User: The target is the nucleoid-associated protein Lepil_2774 from Leptonema illini.

Target sequence: MSDMMKNLGNLKQQMGQLKETVEKITAEADAGGGMVKAVANGEGRLISLKLDPKLMNEKDREMAEDLIVTAINKAADKARKQAEKEMKSLMGIPGMDKLFR

Starting nanobody, numbered sequentially along the chain: EVQLVESGGGLVQPGGSLRLSCAASGYTFGPLWSGWYRQAPGKGREFVAAIEADGSTTYADSVKGRFTISRDNSKNTVYLQMNSLRAEDTAVYYCAAVYGDGGLRLYWGQGTQVTVSS

The predicted pose of the binder on its target:
């Protein structure tokens, strides 16, 4: 087994660590002046959603739905941008060294 | 207590423009969130546009590129510039806002009629 096989094994382990890092990156966003708050991770998975009780009525249902979608999309976009920033740092040769300090 | 009053509605020809205003009274700070909804006869209330305190905006797909939401905090007023108006834009337009005055408080205006007709 050559250096090629060692390099493939190391790359696979590093890719697994990158995946775990991205999953742990989270971002929060709100909509409606804080009436809806959402948290998503770097993969875009929704982690949590919090609604202000004032939205819990029939009169405001459509507004609540609109604010929920807005907050989720903002949180997901924010988390993905943070993850992209982290990934760019990791893929740079000097940036990869910084993660092991 | 905050009161929201819409103005600027009226009758306009297809392709025309209107600017709606939503003036707030009874409070001296700007809203955390402001939005416009509309309701056509026999239909439910639908989202049009919104602006957060940080200036970020959201638009319904049906109005993107034609409508612009903005605000002037010095006048406690939120605007909706409506260009390239169509018959399907005919509705009562309502403004809404969220204020932080000892907790979050949501207010609605009474509405202003917009009619797009030849």
């Amino acid at each position: 087994m050559s250096d090629m096989m060692k390099n493939l094994g190391n790359l696979k382990q590093q890719m697994g660590q990158l995946k775990e890092t991205v999953e742990k990156i989270t971002a929060e966003a709100d909509a409606g002046g804080g009436m809806v708050k959402a948290v998503a991770n770097g993969e875009g998975r929704l982690i949590s959603l919090k609604l202000d009780p004032k939205l819990m009525n029939e009169k405001d249902r459509e507004m609540a739905e609109d604010l929920i979608v807005t907050a989720i999309n903002k949180a997901a976009d924010k988390a993905r941008k943070q993850a992209e920033k982290e990934m760019k740092s990791l893929m740079g040769i000097p940036g990869m060294d910084k993660l092991f300090r | 207590e905050v009161q929201l009053v819409e103005s600027g509605g009226g009758l306009v020809q297809p392709g025309g423009s209107l600017r709606l205003s939503c003036a707030a009274s009874g409070y001296t700070f700007g809203p955390l969130w402001s939005g416009w909804y509309r309701q056509a006869p026999g239909k439910g209330r639908e989202f049009v546009a919104a602006i957060e305190a940080d200036g970020s905006t959201t638009y319904a797909d049906s109005v993107k590129g034609r409508f612009t939401i903005s605000r002037d905090n010095s006048k406690n007023t939120v605007y909706l510039q409506m260009n390239s108006l169509r018959a399907e834009d005919t509705a009562v337009y309502y403004c809404a806002a969220v204020y932080g005055d000892g907790g979050l408080r949501l207010y609605w205006g009474q509405g202003t009629q917009v009619t797009v007709s030849s």

Model: Every structure and binding outcome here is a prediction from a modeled interface, not a measurement.

User: The first candidate combines W33N and A96L. The binder's W33, in CDR1, rests against target G32, M63 and L67, while its A96, in CDR3, only grazes M63. Would this variant lose grip on the target?

Model: Yes, its predicted grip loosens sharply, and the starting design remains the running best. The model cannot place the variant reliably. Asparagine removes a ring from a largely nonpolar patch and leucine adds bulk nearby, so either substitution could be responsible.

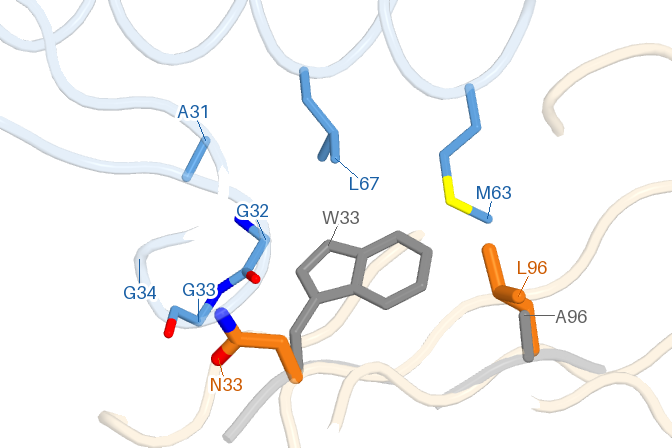
W33N and A96L overlaid on the earlier pose near target G32, M63 and L67, with old side chains gray, new ones orange and target residues blue. Dashes in these pictures mark polar contacts in a single prediction; the discussion ignores those that don't recur across predictions.

User: I'm thinking about E52D with L104I. In CDR2, E52 touches target A31 and hydrogen bonds to the backbone of G32 and G33. In CDR3, L104 lies against target G34 and M35 and makes a backbone hydrogen bond with K54. Worth it?

Model: Probably not; binding is predicted to fall steeply, with no dependable pose. Both substitutions look conservative, but aspartate shortens the acid's reach and isoleucine moves a branch next to the backbone. This pair cannot separate their effects.

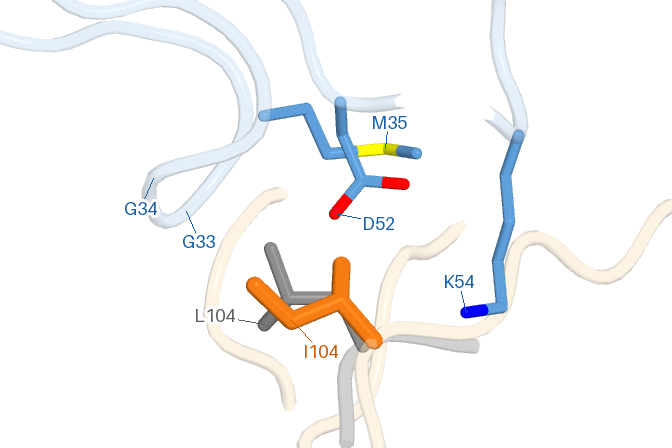
L104I overlaid on the earlier pose, near target G34, M35 and K54.

User: In what direction, if any, would E52M move binding? It replaces the binder glutamate that bonds to the target's glycine loop.

Model: Downward, by a clear margin in the prediction, and the pose becomes uncertain. Methionine has similar length but no carboxylate, so it probably cannot keep the hydrogen bonds to target G32 and G33.

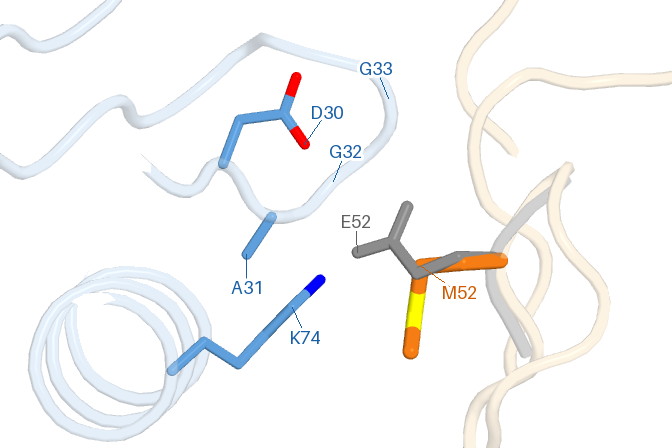
E52M overlaid on the earlier pose, near target A31, G32 and G33.

User: The binder's S56, in CDR2, has no lasting contact with the target. If S56I were the only difference from the running best, would binding remain the same?

Model: Yes, it is predicted to stay about the same, and the substitution is not kept. Isoleucine finds no stable contact either, so its extra nonpolar surface apparently goes unused.

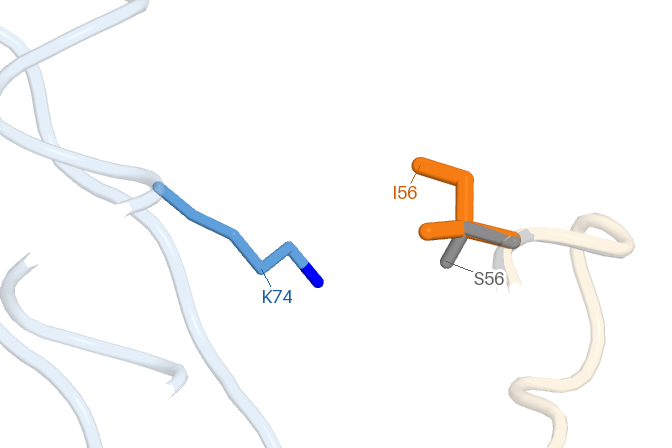
S56I shown with target K74.

User: E52F puts a ring where the binder's glutamate meets target A31, G32 and G33. Is this variant a weaker or stronger partner?

Model: Much weaker, the prediction suggests, and no convincing complex emerges. Phenylalanine offers more surface but cannot take over the glutamate's hydrogen bonds, which likely matter more beside this loop.

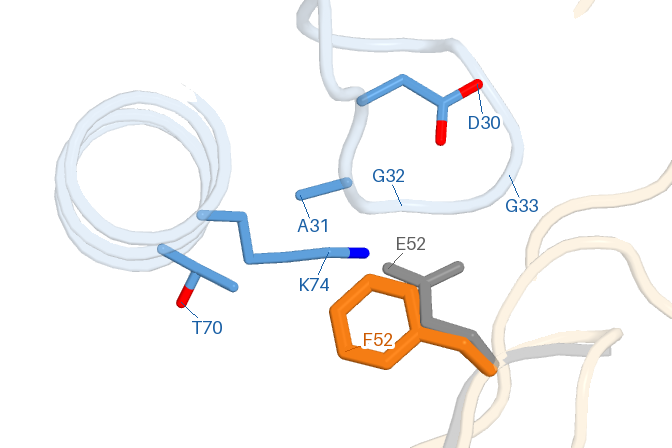
E52F overlaid on the earlier pose, near target G32, G33 and T70.

User: What about E52D alone, keeping an acid at the position that bonds to target G32 and G33? Would the binder lose grip?

Model: Yes, its modeled grip loosens greatly, with no trustworthy pose. Aspartate has the same charge but is one methylene shorter, so reach seems to matter too. This substitution could account for the earlier result with L104I, leaving that isoleucine's effect unknown.

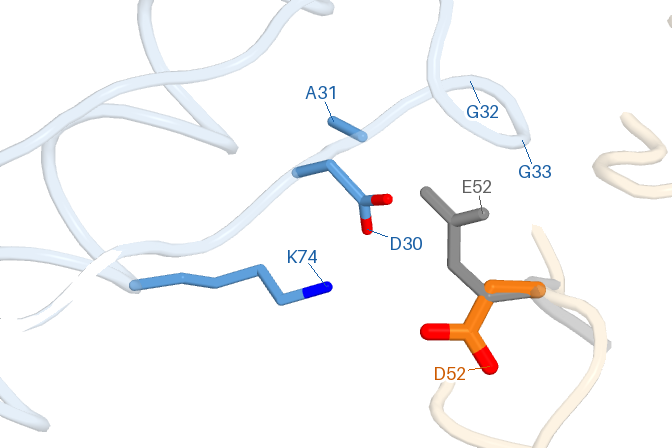
E52D overlaid on the earlier pose, near target A31, G32 and G33.

User: I'm considering E52I, a nonpolar replacement for the binder residue that touches target A31 and bonds to the adjoining glycines. Is it worthwhile?

Model: Probably not; a large drop in binding is predicted, and the placement is unreliable. Isoleucine might suit an alanine neighbor, but it offers the target's backbone no polar partner.

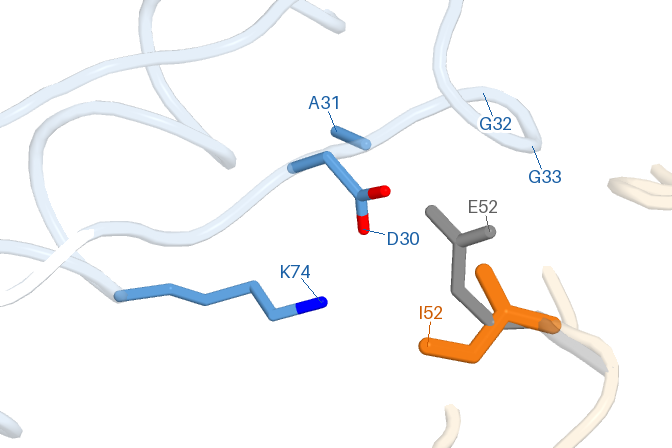
E52I overlaid on the earlier pose, near target A31, G32 and G33.

User: The binder's V98, in CDR3, sits against target M35. Which way, if any, would V98W move binding?

Model: Far downward, according to the prediction. There is no credible pose to inspect, but tryptophan is much larger than valine and may not fit the space beside M35.

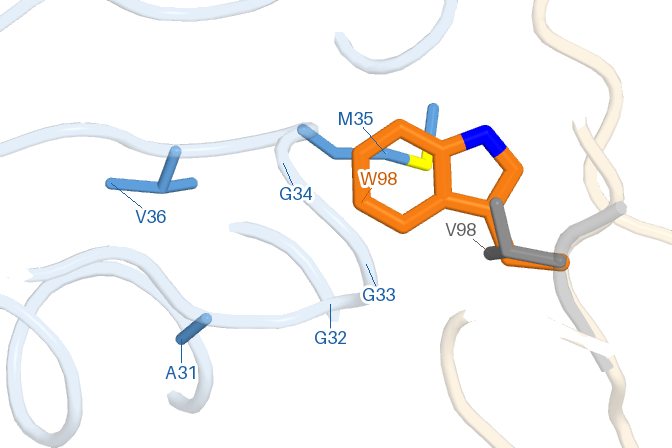
V98W overlaid on the earlier pose, near target G33, G34 and M35.

User: If V98N were the only difference from the running best, changing that same contact with target M35, would binding remain the same?

Model: No, it is expected to decrease heavily, and the model settles on no pose. Asparagine is close to valine in size, so bulk is an unlikely explanation. Its polar amide is probably a poor match for methionine.

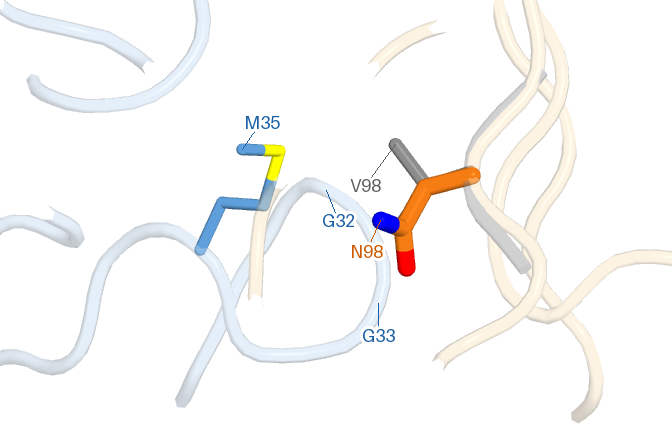
V98N overlaid on the earlier pose, near target G32, G33 and M35.

User: E52Q swaps the binder acid that bonds to target G32 and G33 for its amide. Weaker or stronger partner?

Model: Far weaker in the model, with the docking left uncertain. Glutamine keeps the length and can still form hydrogen bonds, but it is neutral and replaces an accepting oxygen with a donor group. The site seems to need the carboxylate itself.

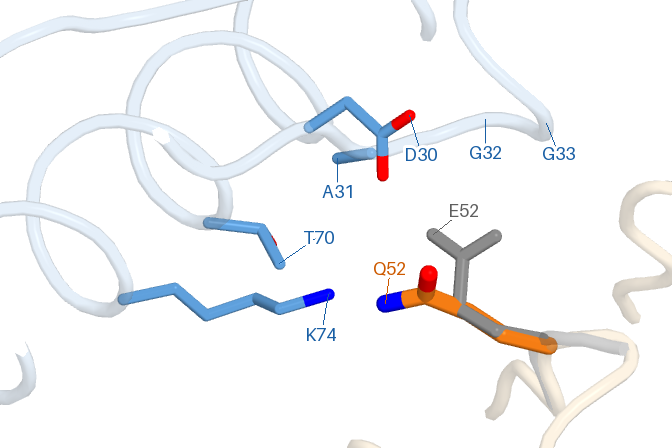
E52Q overlaid on the earlier pose, near target G32, G33 and K74.

User: Would the binder lose grip with E52V, which puts a small branched residue in place of the glutamate facing target A31 and the glycine loop?

Model: Yes, the predicted loss is large, and no reliable arrangement appears. Valine has neither the reach nor the charge that this position appears to require.

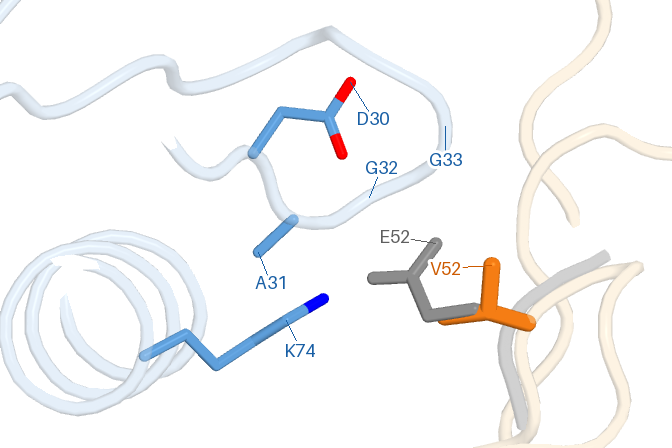
E52V overlaid on the earlier pose, near target A31, G32 and G33.

User: The next candidate pairs E52D with L104Y. The binder's E52 bonds to target G32 and G33, and its L104 contacts G34, M35 and K54. Worth trying?

Model: Probably not; predicted binding falls a long way, without a dependable pose. E52D does that by itself, so this shows only that tyrosine at binder position 104 does not rescue it.

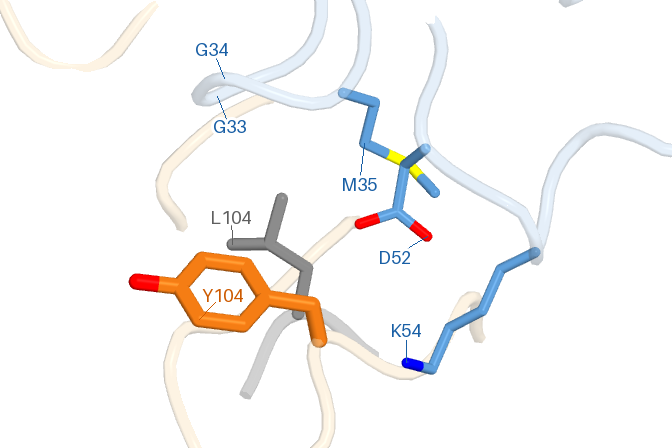
L104Y overlaid on the earlier pose, near target G34, M35 and D52.

User: In what direction, if any, would V98Y shift binding, with a phenol replacing the binder valine against target M35?

Model: Steeply downward in the prediction, and the complex is poorly defined. Taken with tryptophan and asparagine, this suggests that the position needs a side chain that is both compact and nonpolar.

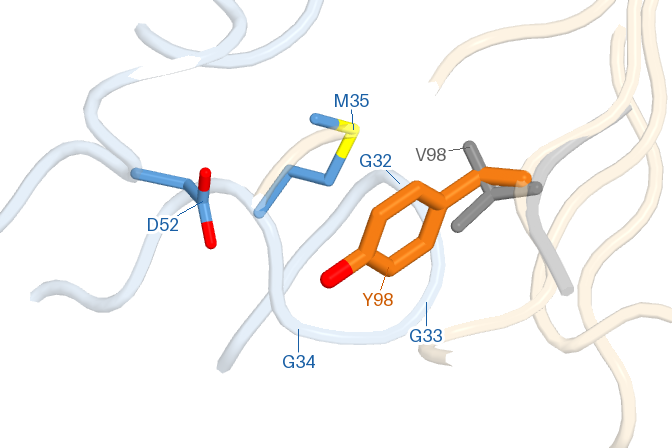
V98Y overlaid on the earlier pose, near target G34, M35 and D52.

User: Take E52S with R105D. The binder's E52 bonds to the target's glycine loop, while its R105, in CDR3, just brushes target K54. With only these differences, would binding remain the same?

Model: No, a large decrease is predicted, with no secure pose. Serine is short and uncharged, which fits the other losses at position 52, but the charge reversal at 105 cannot be judged separately.

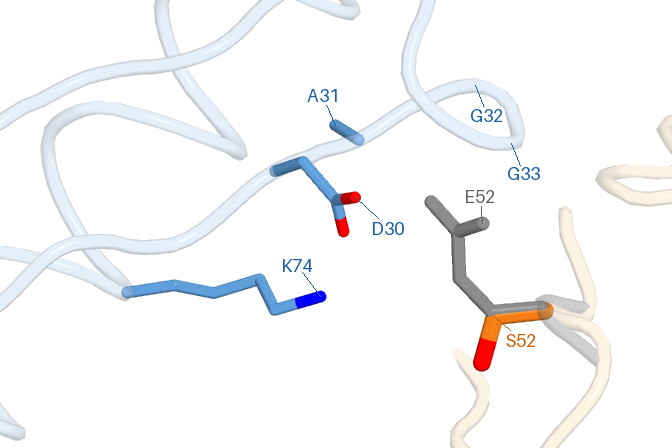
E52S overlaid on the earlier pose, near target A31, G32 and G33.

User: The binder's L32, in CDR1, leans on target G33. Is the L32F variant a weaker or stronger partner?

Model: Much weaker, as modeled, so the starting design is still the running best. No pose is reliable enough to show why, though a rigid ring may fit against the glycine backbone less easily than leucine.

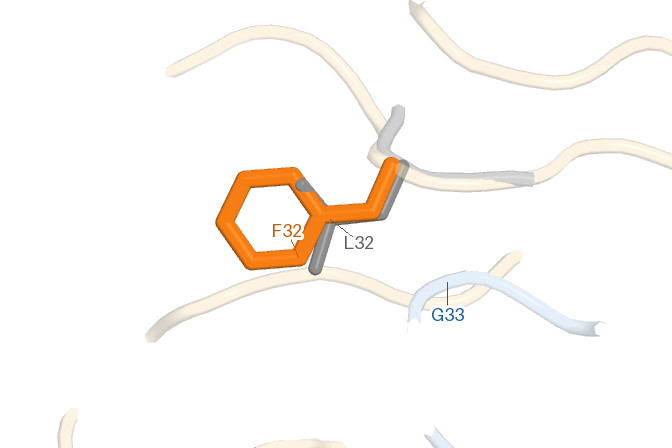
L32F shown with target G33.

User: The binder's A50, in CDR2, makes no consistent target contact. Would A50S loosen the grip?

Model: No, the grip is predicted to tighten, and this candidate becomes the running best. Serine adds a hydroxyl but makes no consistent target contact either, so the contacts do not explain the gain.

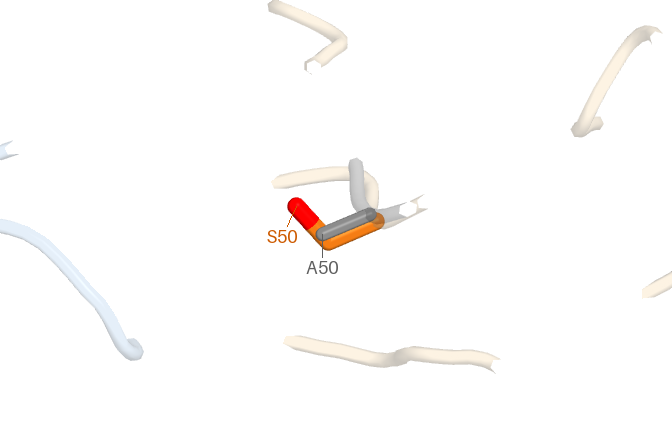
A50S, with no target residue close enough to be drawn.

User: On top of A50S, I'm thinking about L104F and Y107L, both in CDR3. In the running best, L104 lies against target G34 and M35, and Y107 has no persistent contact. Worth it?

Model: Probably, yes. A gain in binding is predicted, and both substitutions carry forward. The binder's F104 covers target G33, G34, M35 and D52 and makes a backbone hydrogen bond with K54. L107 still lacks a stable contact, while the binder's framework R45 gains a salt bridge to target E62. The ring's broader coverage of the glycine loop is a plausible cause, but neither substitution is tested alone.

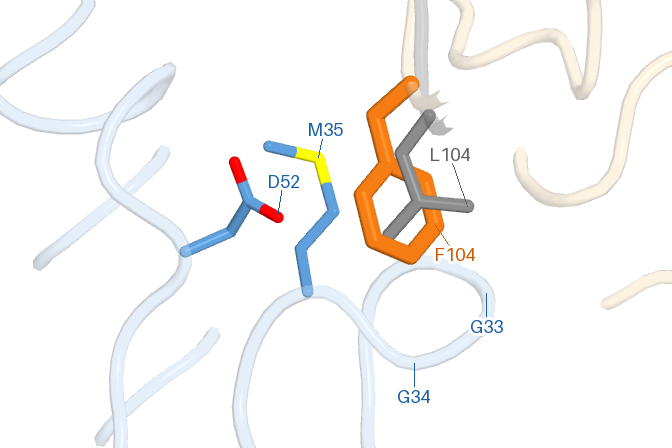
L104F beside target G33, G34, M35 and D52.

User: Which way, if any, would F104D move binding? It replaces the binder ring spanning target G33, G34, M35 and D52, next to K54.

Model: Downward, the model predicts, so F104 stays. Aspartate touches target K54 and forms a salt bridge with it, but the other contacts disappear, along with the backbone hydrogen bond. An exposed charge pair apparently cannot make up for that lost packing.

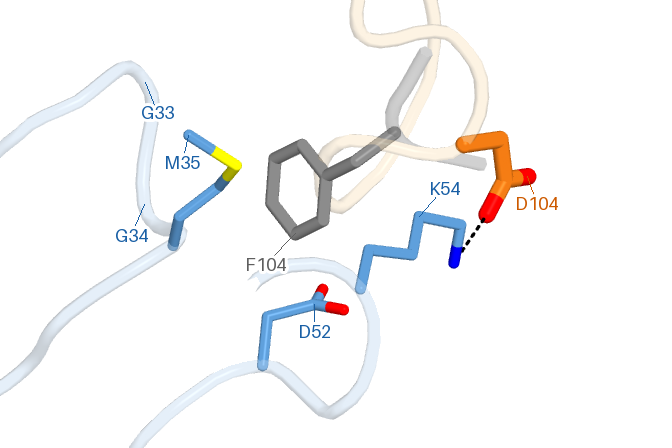
F104D beside target G34, M35, D52 and K54.

User: The binder's W33 still rests against target G32, M63 and L67. If W33H were the only difference from the running best, would binding remain the same?

Model: No, it is predicted to increase, and W33H is kept. Histidine gives up target G32 and M63, retains L67, and both touches and hydrogen bonds to D66. Elsewhere, the binder's S50 now bonds to target D66, its L32 reaches G32, and its E52 touches T70. The binder's E52 loses its bond to target G33, and its W108 loses contact with K59. The smaller, polar ring probably lets hydrogen bond donors gather around the target's aspartate.

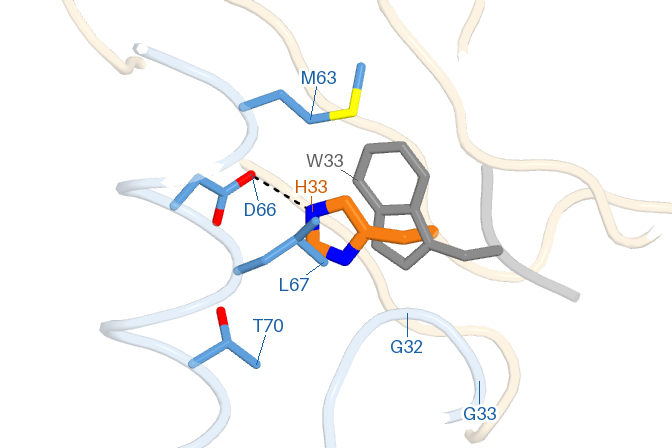
W33H beside target G32, M63, D66 and L67.

User: Which design is best overall?

Model: The one carrying W33H, A50S, L104F and Y107L. It is predicted to bind far better than the start, with a confidently modeled interface.

Final sequence: EVQLVESGGGLVQPGGSLRLSCAASGYTFGPLHSGWYRQAPGKGREFVASIEADGSTTYADSVKGRFTISRDNSKNTVYLQMNSLRAEDTAVYYCAAVYGDGGFRLLWGQGTQVTVSS

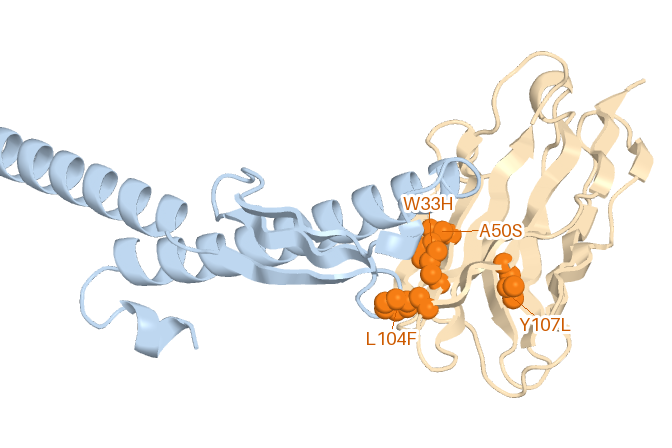
The final complex, with the target pale blue, the binder pale orange and the side chains that differ from the start as orange spheres.

User: What does this target want from a binder?

Model: The predictions favor a close fit around the target's loop and strand from A31 to M35. That means glutamate at binder position 52, bonding to the backbone of target G32 and, in the final model, forming a salt bridge with K74. It also means leucine at 32, a compact nonpolar valine at 98, and a broad hydrophobic side chain such as phenylalanine at 104.

Along the target's helix, they favor hydrogen bond donors around D66, supplied by the binder's H33, Y37 and S50, with its F47 packed alongside. The binder's Y37, L106 and W108 cover target M63, and W108 also bonds to D60. Binder R45 and D54 pair with target E62 and K74, respectively, though these supporting contacts are not tested by substitution.

The predictions argue against replacing binder E52, even with aspartate or glutamine, against large rings or a polar amide at 98, against phenylalanine at 32, and against trading the packing at 104 for a salt bridge.